# A Nanobody Against Prefoldin Subunit 2

Our target is prefoldin subunit 2 from Chlorophyta.

Target sequence: MSAEKSPAAGNEQAIVQHFQAMRQEVGQIWTKIGELDMERSEHVLVLNAISPLAADRKCFRLIGGVLVERTVGEVLPAVTRNKEGLEQVIAKLTEQLEAKKKDMAEFQTKYNIRIKGEDGQDQQVASSSKAPQGVLVQ

Starting nanobody, numbered sequentially along the chain: QVQLQESGGGLVQAGGSLRLSCAASGTIFSDSIMGWYRQAPGKEREFVATIESDGITNYADSVKGRFTISRDNAKNTVYLQMNSLKPEDTAVYYCAVLPLDDPIKIYWGQGTQVTVSS

Computed backbone of the complex, before any changes:
Amino acid sequence: MSAEKSPAAGNEQAIVQHFQAMRQEVGQIWTKIGELDMERSEHVLVLNAISPLAADRKCFRLIGGVLVERTVGEVLPAVTRNKEGLEQVIAKLTEQLEAKKKDMAEFQTKYNIRIKGEDGQDQQVASSSKAPQGVLVQ
Amino acid sequence: QVQLQESGGGLVQAGGSLRLSCAASGTIFSDSIMGWYRQAPGKEREFVATIESDGITNYADSVKGRFTISRDNAKNTVYLQMNSLKPEDTAVYYCAVLPLDDPIKIYWGQGTQVTVSS
């Protein structure tokens, strides 16, 4: 495998930087999904606790920093809608995560990118690429 | 600033019984739901039982007829009597308080391990 079609060092460095940006974006999406899933699970636990209460039972919420007196009958639908909203955002982010992972894998294969030390294979993988270039990322 | 202290967990044979207790201290709510949740390894925390300040109870289907929740409002303590224990009941059991006279938020204890061997 030869990198001869990339005579400028900037081209190889741009490929590495783009791959690193893809890795960073995947990590950010993964972290966000985890945060939202924790929030979703807390909503589920709240719903389990309040769903059997009488609908006219008094309870309190913070809305815009103001403590507001409500009833369980008012709060149940609101907490349910919030949980469902979180589920929808998580589903969308999960789709984006899978798409970005696929794009990253295709980019890695196209440019024969190797991550030093991750699998213990350095130059061997580069020689089997269809792309004429190999890039080593550390 | 509410602190929850669980006790009573341990190892027990299938078919046996355990009694969990949880004392609340610090900020004391005038109206609250107290309860028990559990979490097995690799699973989400799940509802087990709750009790309102007036004694109305609610149970997960998986524990109905085997578990009994009670509370002593004067002691700010909730109890869970667990009978006819099964290996599937093995989990960390968490005491919980959900105040109704304060913004809705669940407060958790540290958890106590219950292990049911066959």

Every structure and outcome here is predicted rather than measured, and real binding may differ.

## CDR3 and its neighbors

We begin with two changes in the binder's CDR3, L98V and I106Y, and the variant ranks far lower than the start. Originally, Leu98 rests against target Val46 and Ile50, and Ile106 against target Leu45 and Val46, a hydrophobic stretch of helix. With both replaced, the binder has no reliable placement, so the start remains our baseline.

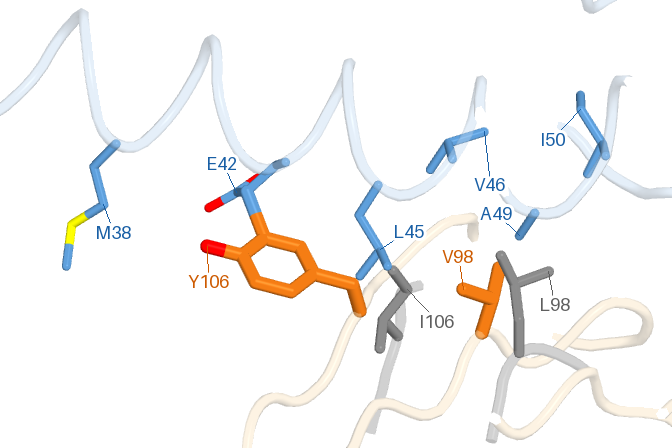
L98V and I106Y beside target Leu45, Val46 and Ile50, with old side chains gray, new ones orange and target residues blue. In every panel, a dashed line is a polar contact in that particular model; only those that persist from model to model count as bonds in the text.

Next come N58W, L100D and D102S, a large predicted loss. In the baseline, Asn58 meets target Pro52, Leu100 covers target Leu53 and Arg57, and Asp102 only grazes the surface. Placing a charge against leucine could be costly, but the new complex is too uncertain to assign blame.

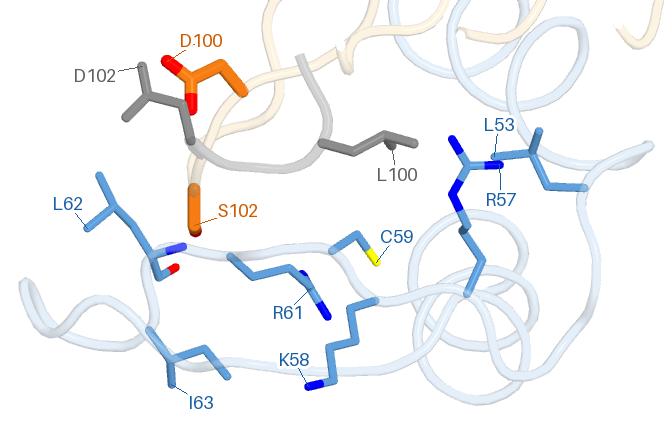
L100D and D102S, overlaid on the earlier pose, near target Leu53, Arg57 and Arg61.

Now take L98V alone: it ranks higher and becomes the baseline. The shorter side chain trades target Val46 and Ile50 for Ala49, while binder Ile33 gains target Ile50 and binder Thr50 gains target Ala49. Perhaps valine lets its neighbors settle closer. This also implicates the bulky Tyr106 in our first variant.

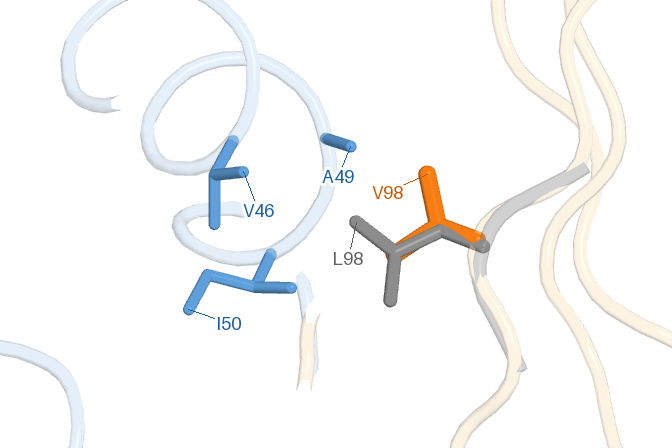
L98V beside target Val46, Ala49 and Ile50.

## CDR1, from the target's loop to its helix

D31N leaves the ranking about the same, so we keep aspartate. Its salt bridge with target Arg57 gives way to hydrogen bonds with that arginine and the backbone of target Lys58. Those neutral bonds may make up for the lost charge pair.

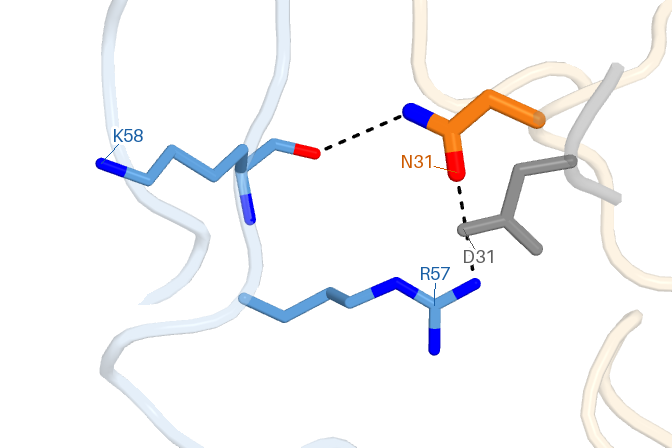
D31N beside target Arg57 and Lys58.

Nearby, I33M is predicted to weaken binding sharply. Ile33 nestles among target Ala49, Ile50 and Leu53, whereas the methionine variant finds no dependable position. Both residues are hydrophobic, so the compact, branched shape probably matters.

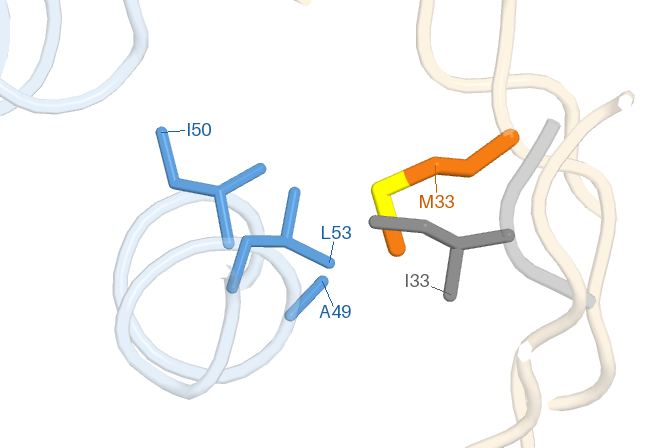
I33M among target Ala49, Ile50 and Leu53.

## The hydrophobic face and the target's Pro52

Together, T50D, D101Y and I104L rank lower. In the baseline, Thr50 touches target Ala49, Asp101 brushes target Phe60, and Ile104 lies against target Cys59 and Val75. The new contacts are uncertain. Aspartate seems a poor partner for alanine's methyl group, though any of the changes could contribute.

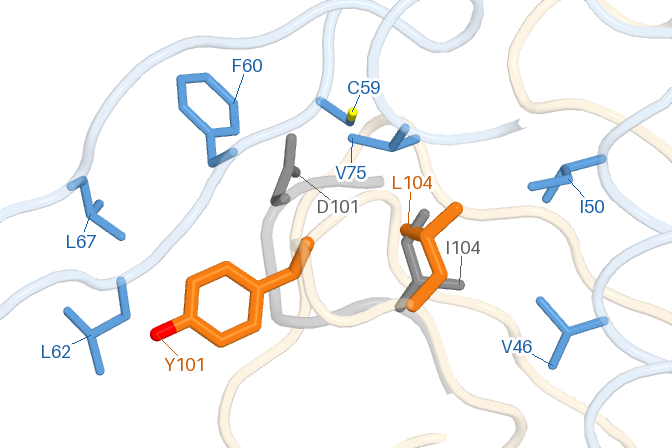
I104L and D101Y near target Cys59, Phe60 and Val75.

With I106Q, we expect greatly reduced affinity. Ile106 leans on target Val46, and glutamine leaves the complex poorly defined. Taken with the earlier tyrosine, this suggests a position suited to a nonpolar side chain of moderate size.

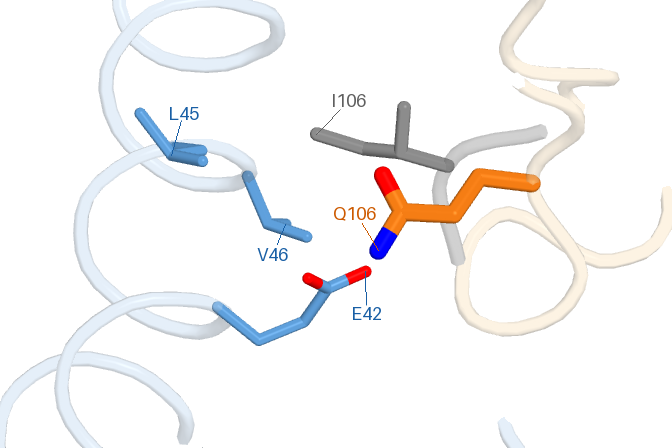
I106Q, overlaid on the earlier pose, near target Glu42, Leu45 and Val46.

Over in CDR2, N58G brings a large predicted loss. Glycine removes the side chain that meets target Pro52, and no trustworthy arrangement emerges. The cause could be lost packing or a more flexible backbone.

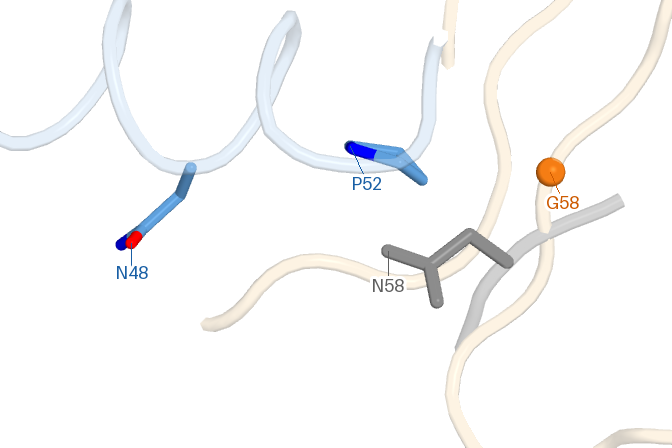
N58G beside target Asn48 and Pro52.

Pairing D31Y with N58G also ranks far below the baseline. The binder gives up its salt bridge to target Arg57 along with the side chain facing target Pro52, and its placement is again unclear. Since N58G alone does so poorly, we learn only that tyrosine fails to rescue it.

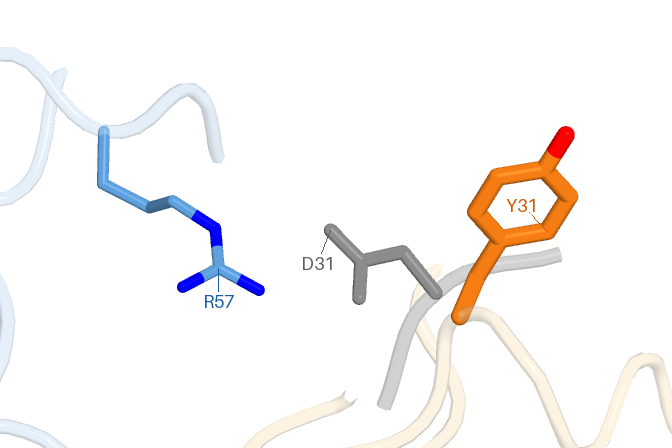
D31Y, overlaid on the earlier pose, beside target Arg57.

T50I with P103L is expected to reduce affinity substantially. Thr50 normally sits against target Ala49, and Pro103 against target Leu62 and Leu67. Larger side chains may crowd these spots, or the loop may need proline's rigidity; without a credible structure, we cannot tell.

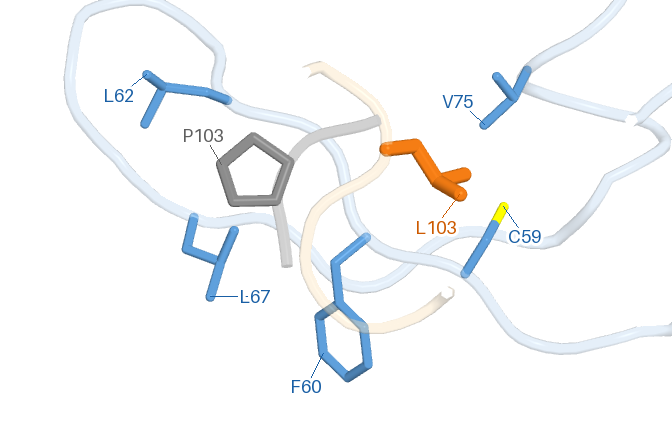
P103L, overlaid on the earlier pose, near target Phe60, Leu62 and Leu67.

The combination of D31S, I33T and E52F ranks far lower. It removes both acids that pair with target Arg57 and puts a polar group where Ile33 meets target Ala49, Ile50 and Leu53. Each is a plausible cost, but the binding geometry is unresolved.

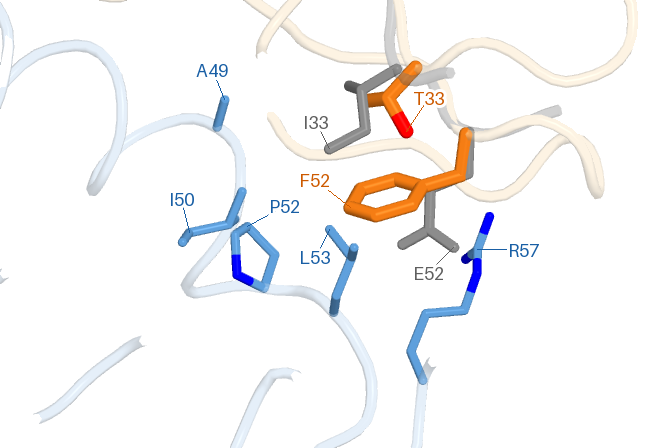
E52F and I33T, overlaid on the earlier pose, near target Ile50, Leu53 and Arg57.

On its own, N58W is predicted to weaken binding greatly. With a large ring replacing the asparagine at target Pro52, the binder cannot be placed with confidence. Glycine also fares badly, so this site may prefer an intermediate size. This change could also suffice to explain our second variant.

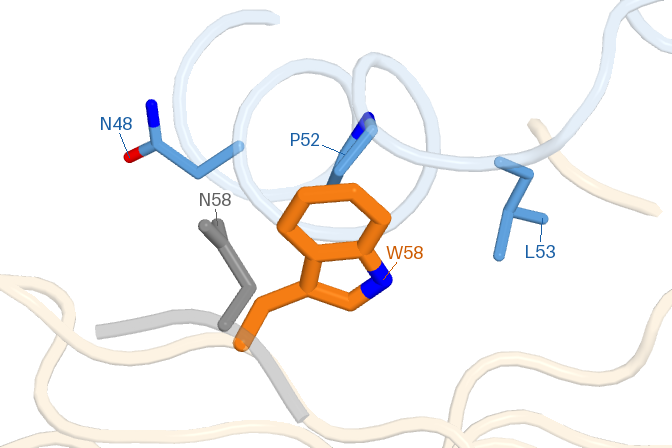
N58W beside target Asn48, Pro52 and Leu53.

## CDR3 between the helices and strands

Now consider E52Q, D101V and I104P: a predicted gain, and all three enter the baseline. Gln52 stays against target Leu53 and replaces the salt bridge to target Arg57 with a hydrogen bond. Val101 only skims target Cys59 and Phe60. Pro104 keeps isoleucine's contact with target Val75, leaves Cys59 and adds Val46 and Val79.

Meanwhile, the binder's unchanged Asp102 gains a backbone hydrogen bond with target Phe60 and a salt bridge with target Arg61. Proline may shape the loop to fit that strand, but we cannot credit any one change.

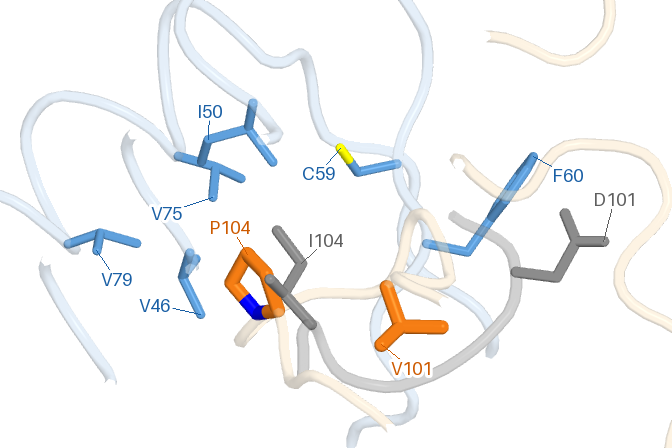
I104P and D101V near target Val46, Phe60, Val75 and Val79.

From here, V98L restores the original leucine and is predicted to strengthen binding, so we carry it forward. The side chain leaves target Ala49 and reaches Val46 and Ile50 again. Notice that the preference has reversed. The size that fits apparently depends on the surrounding loops, which have just changed.

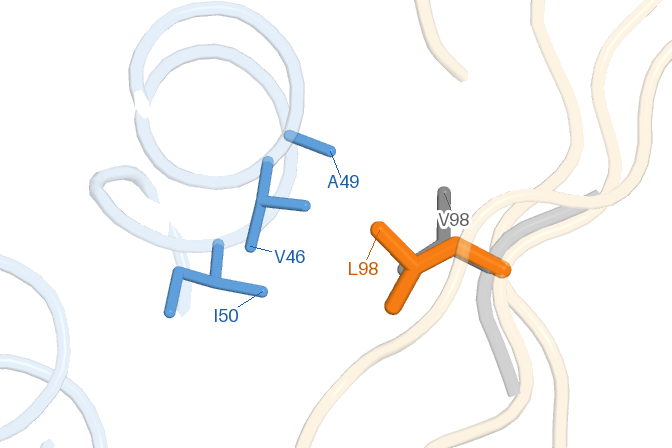
V98L beside target Val46, Ala49 and Ile50.

## Around the target's Phe60

N58V with L100Y ranks higher, giving us a new baseline with a shifted pose. Val58 retains target Pro52 and adds Leu53, consistent with a preference for modest size. Leu100 lay against target Leu53, Arg57 and Cys59, with a backbone hydrogen bond to Phe60; Tyr100 instead spreads over target Phe60, Arg61, Leu62 and Leu67.

Elsewhere, binder Phe29 gains target Phe60 and Leu67, binder Asp31 switches its salt bridge from target Arg57 to Lys58, and binder Ile33 loses target Ala49 and Leu53. Fuller coverage of the strands may explain the gain, which belongs to the pair.

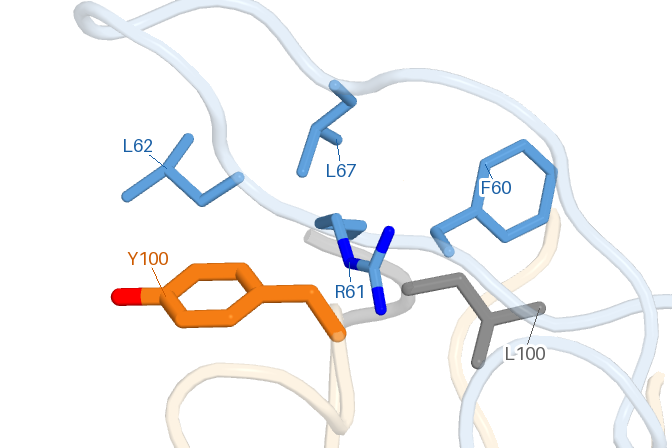
L100Y, with the old binder overlaid on the new pose, near target Phe60, Arg61, Leu62 and Leu67.

F29I makes essentially no difference to predicted binding, and phenylalanine stays. The ring's contacts with target Phe60 and Leu67 disappear, and isoleucine finds no lasting partner. Binder Gln52 gains a hydrogen bond to the backbone of target Lys58, which may compensate, or the ring may simply contribute little.

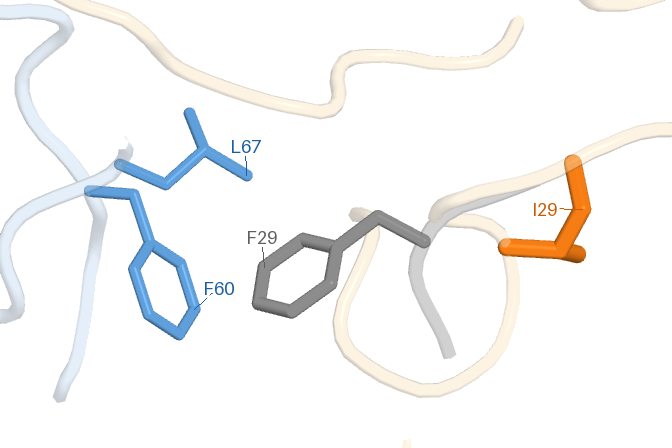
F29I near target Phe60 and Leu67.

Y100Q ranks about level with the baseline, which keeps its tyrosine. Glutamine still reaches target Leu62 and Leu67 but gives up Phe60 and Arg61, and binder Ile106 loses a backbone hydrogen bond to target Glu42. The contacts don't explain why this costs so little, but an aromatic ring appears optional here.

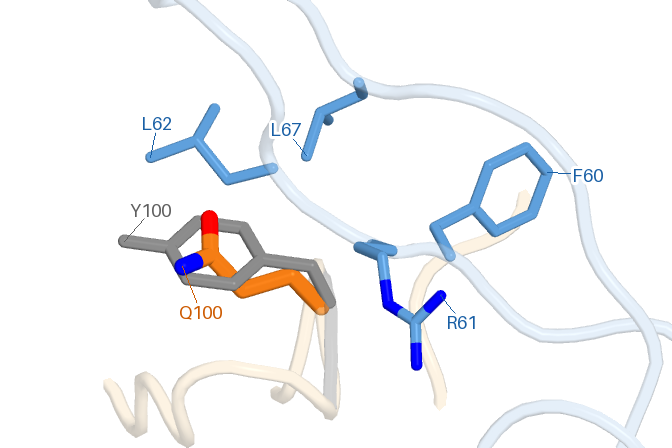
Y100Q near target Phe60, Arg61, Leu62 and Leu67.

## The whole interface

The best design carries E52Q, N58V, L100Y, D101V and I104P. It ranks far higher than the start, and its interface is confidently predicted.

Final sequence: QVQLQESGGGLVQAGGSLRLSCAASGTIFSDSIMGWYRQAPGKEREFVATIQSDGITVYADSVKGRFTISRDNAKNTVYLQMNSLKPEDTAVYYCAVLPYVDPPKIYWGQGTQVTVSS

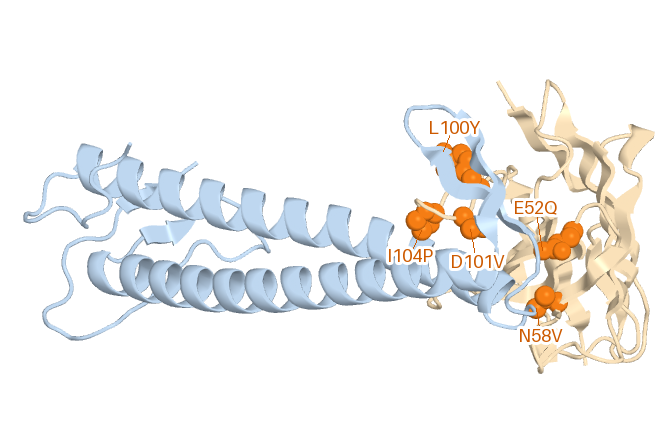
The final complex, with the target pale blue, the binder pale orange and side chains that differ from the start as orange spheres.

So what does this target want? The predictions favor hydrophobic cover for its helix around Leu45 and Val46, supplied by binder Tyr37, Leu98, Val101, Pro104, Ile106 and Trp108. Along the strands, they favor backbone hydrogen bonds from binder Val101 and Asp102 to target Phe60 and Leu62, with the aspartate also pairing with target Arg61. Either tyrosine or glutamine serves at binder position 100.

Around target Arg57 and Lys58, they favor acidic or hydrogen-bonding partners, here binder Asp31, Gln52 and Asp54. Against target Pro52, they favor a modest side chain, valine or asparagine, at binder position 58.

The binder changes to avoid, at least in the backgrounds tried, are glycine or tryptophan at 58, methionine at 33, and glutamine or probably tyrosine at 106. At 98, the predictions favor leucine with the final loops and valine with the original ones, so choose that side chain together with its neighbors.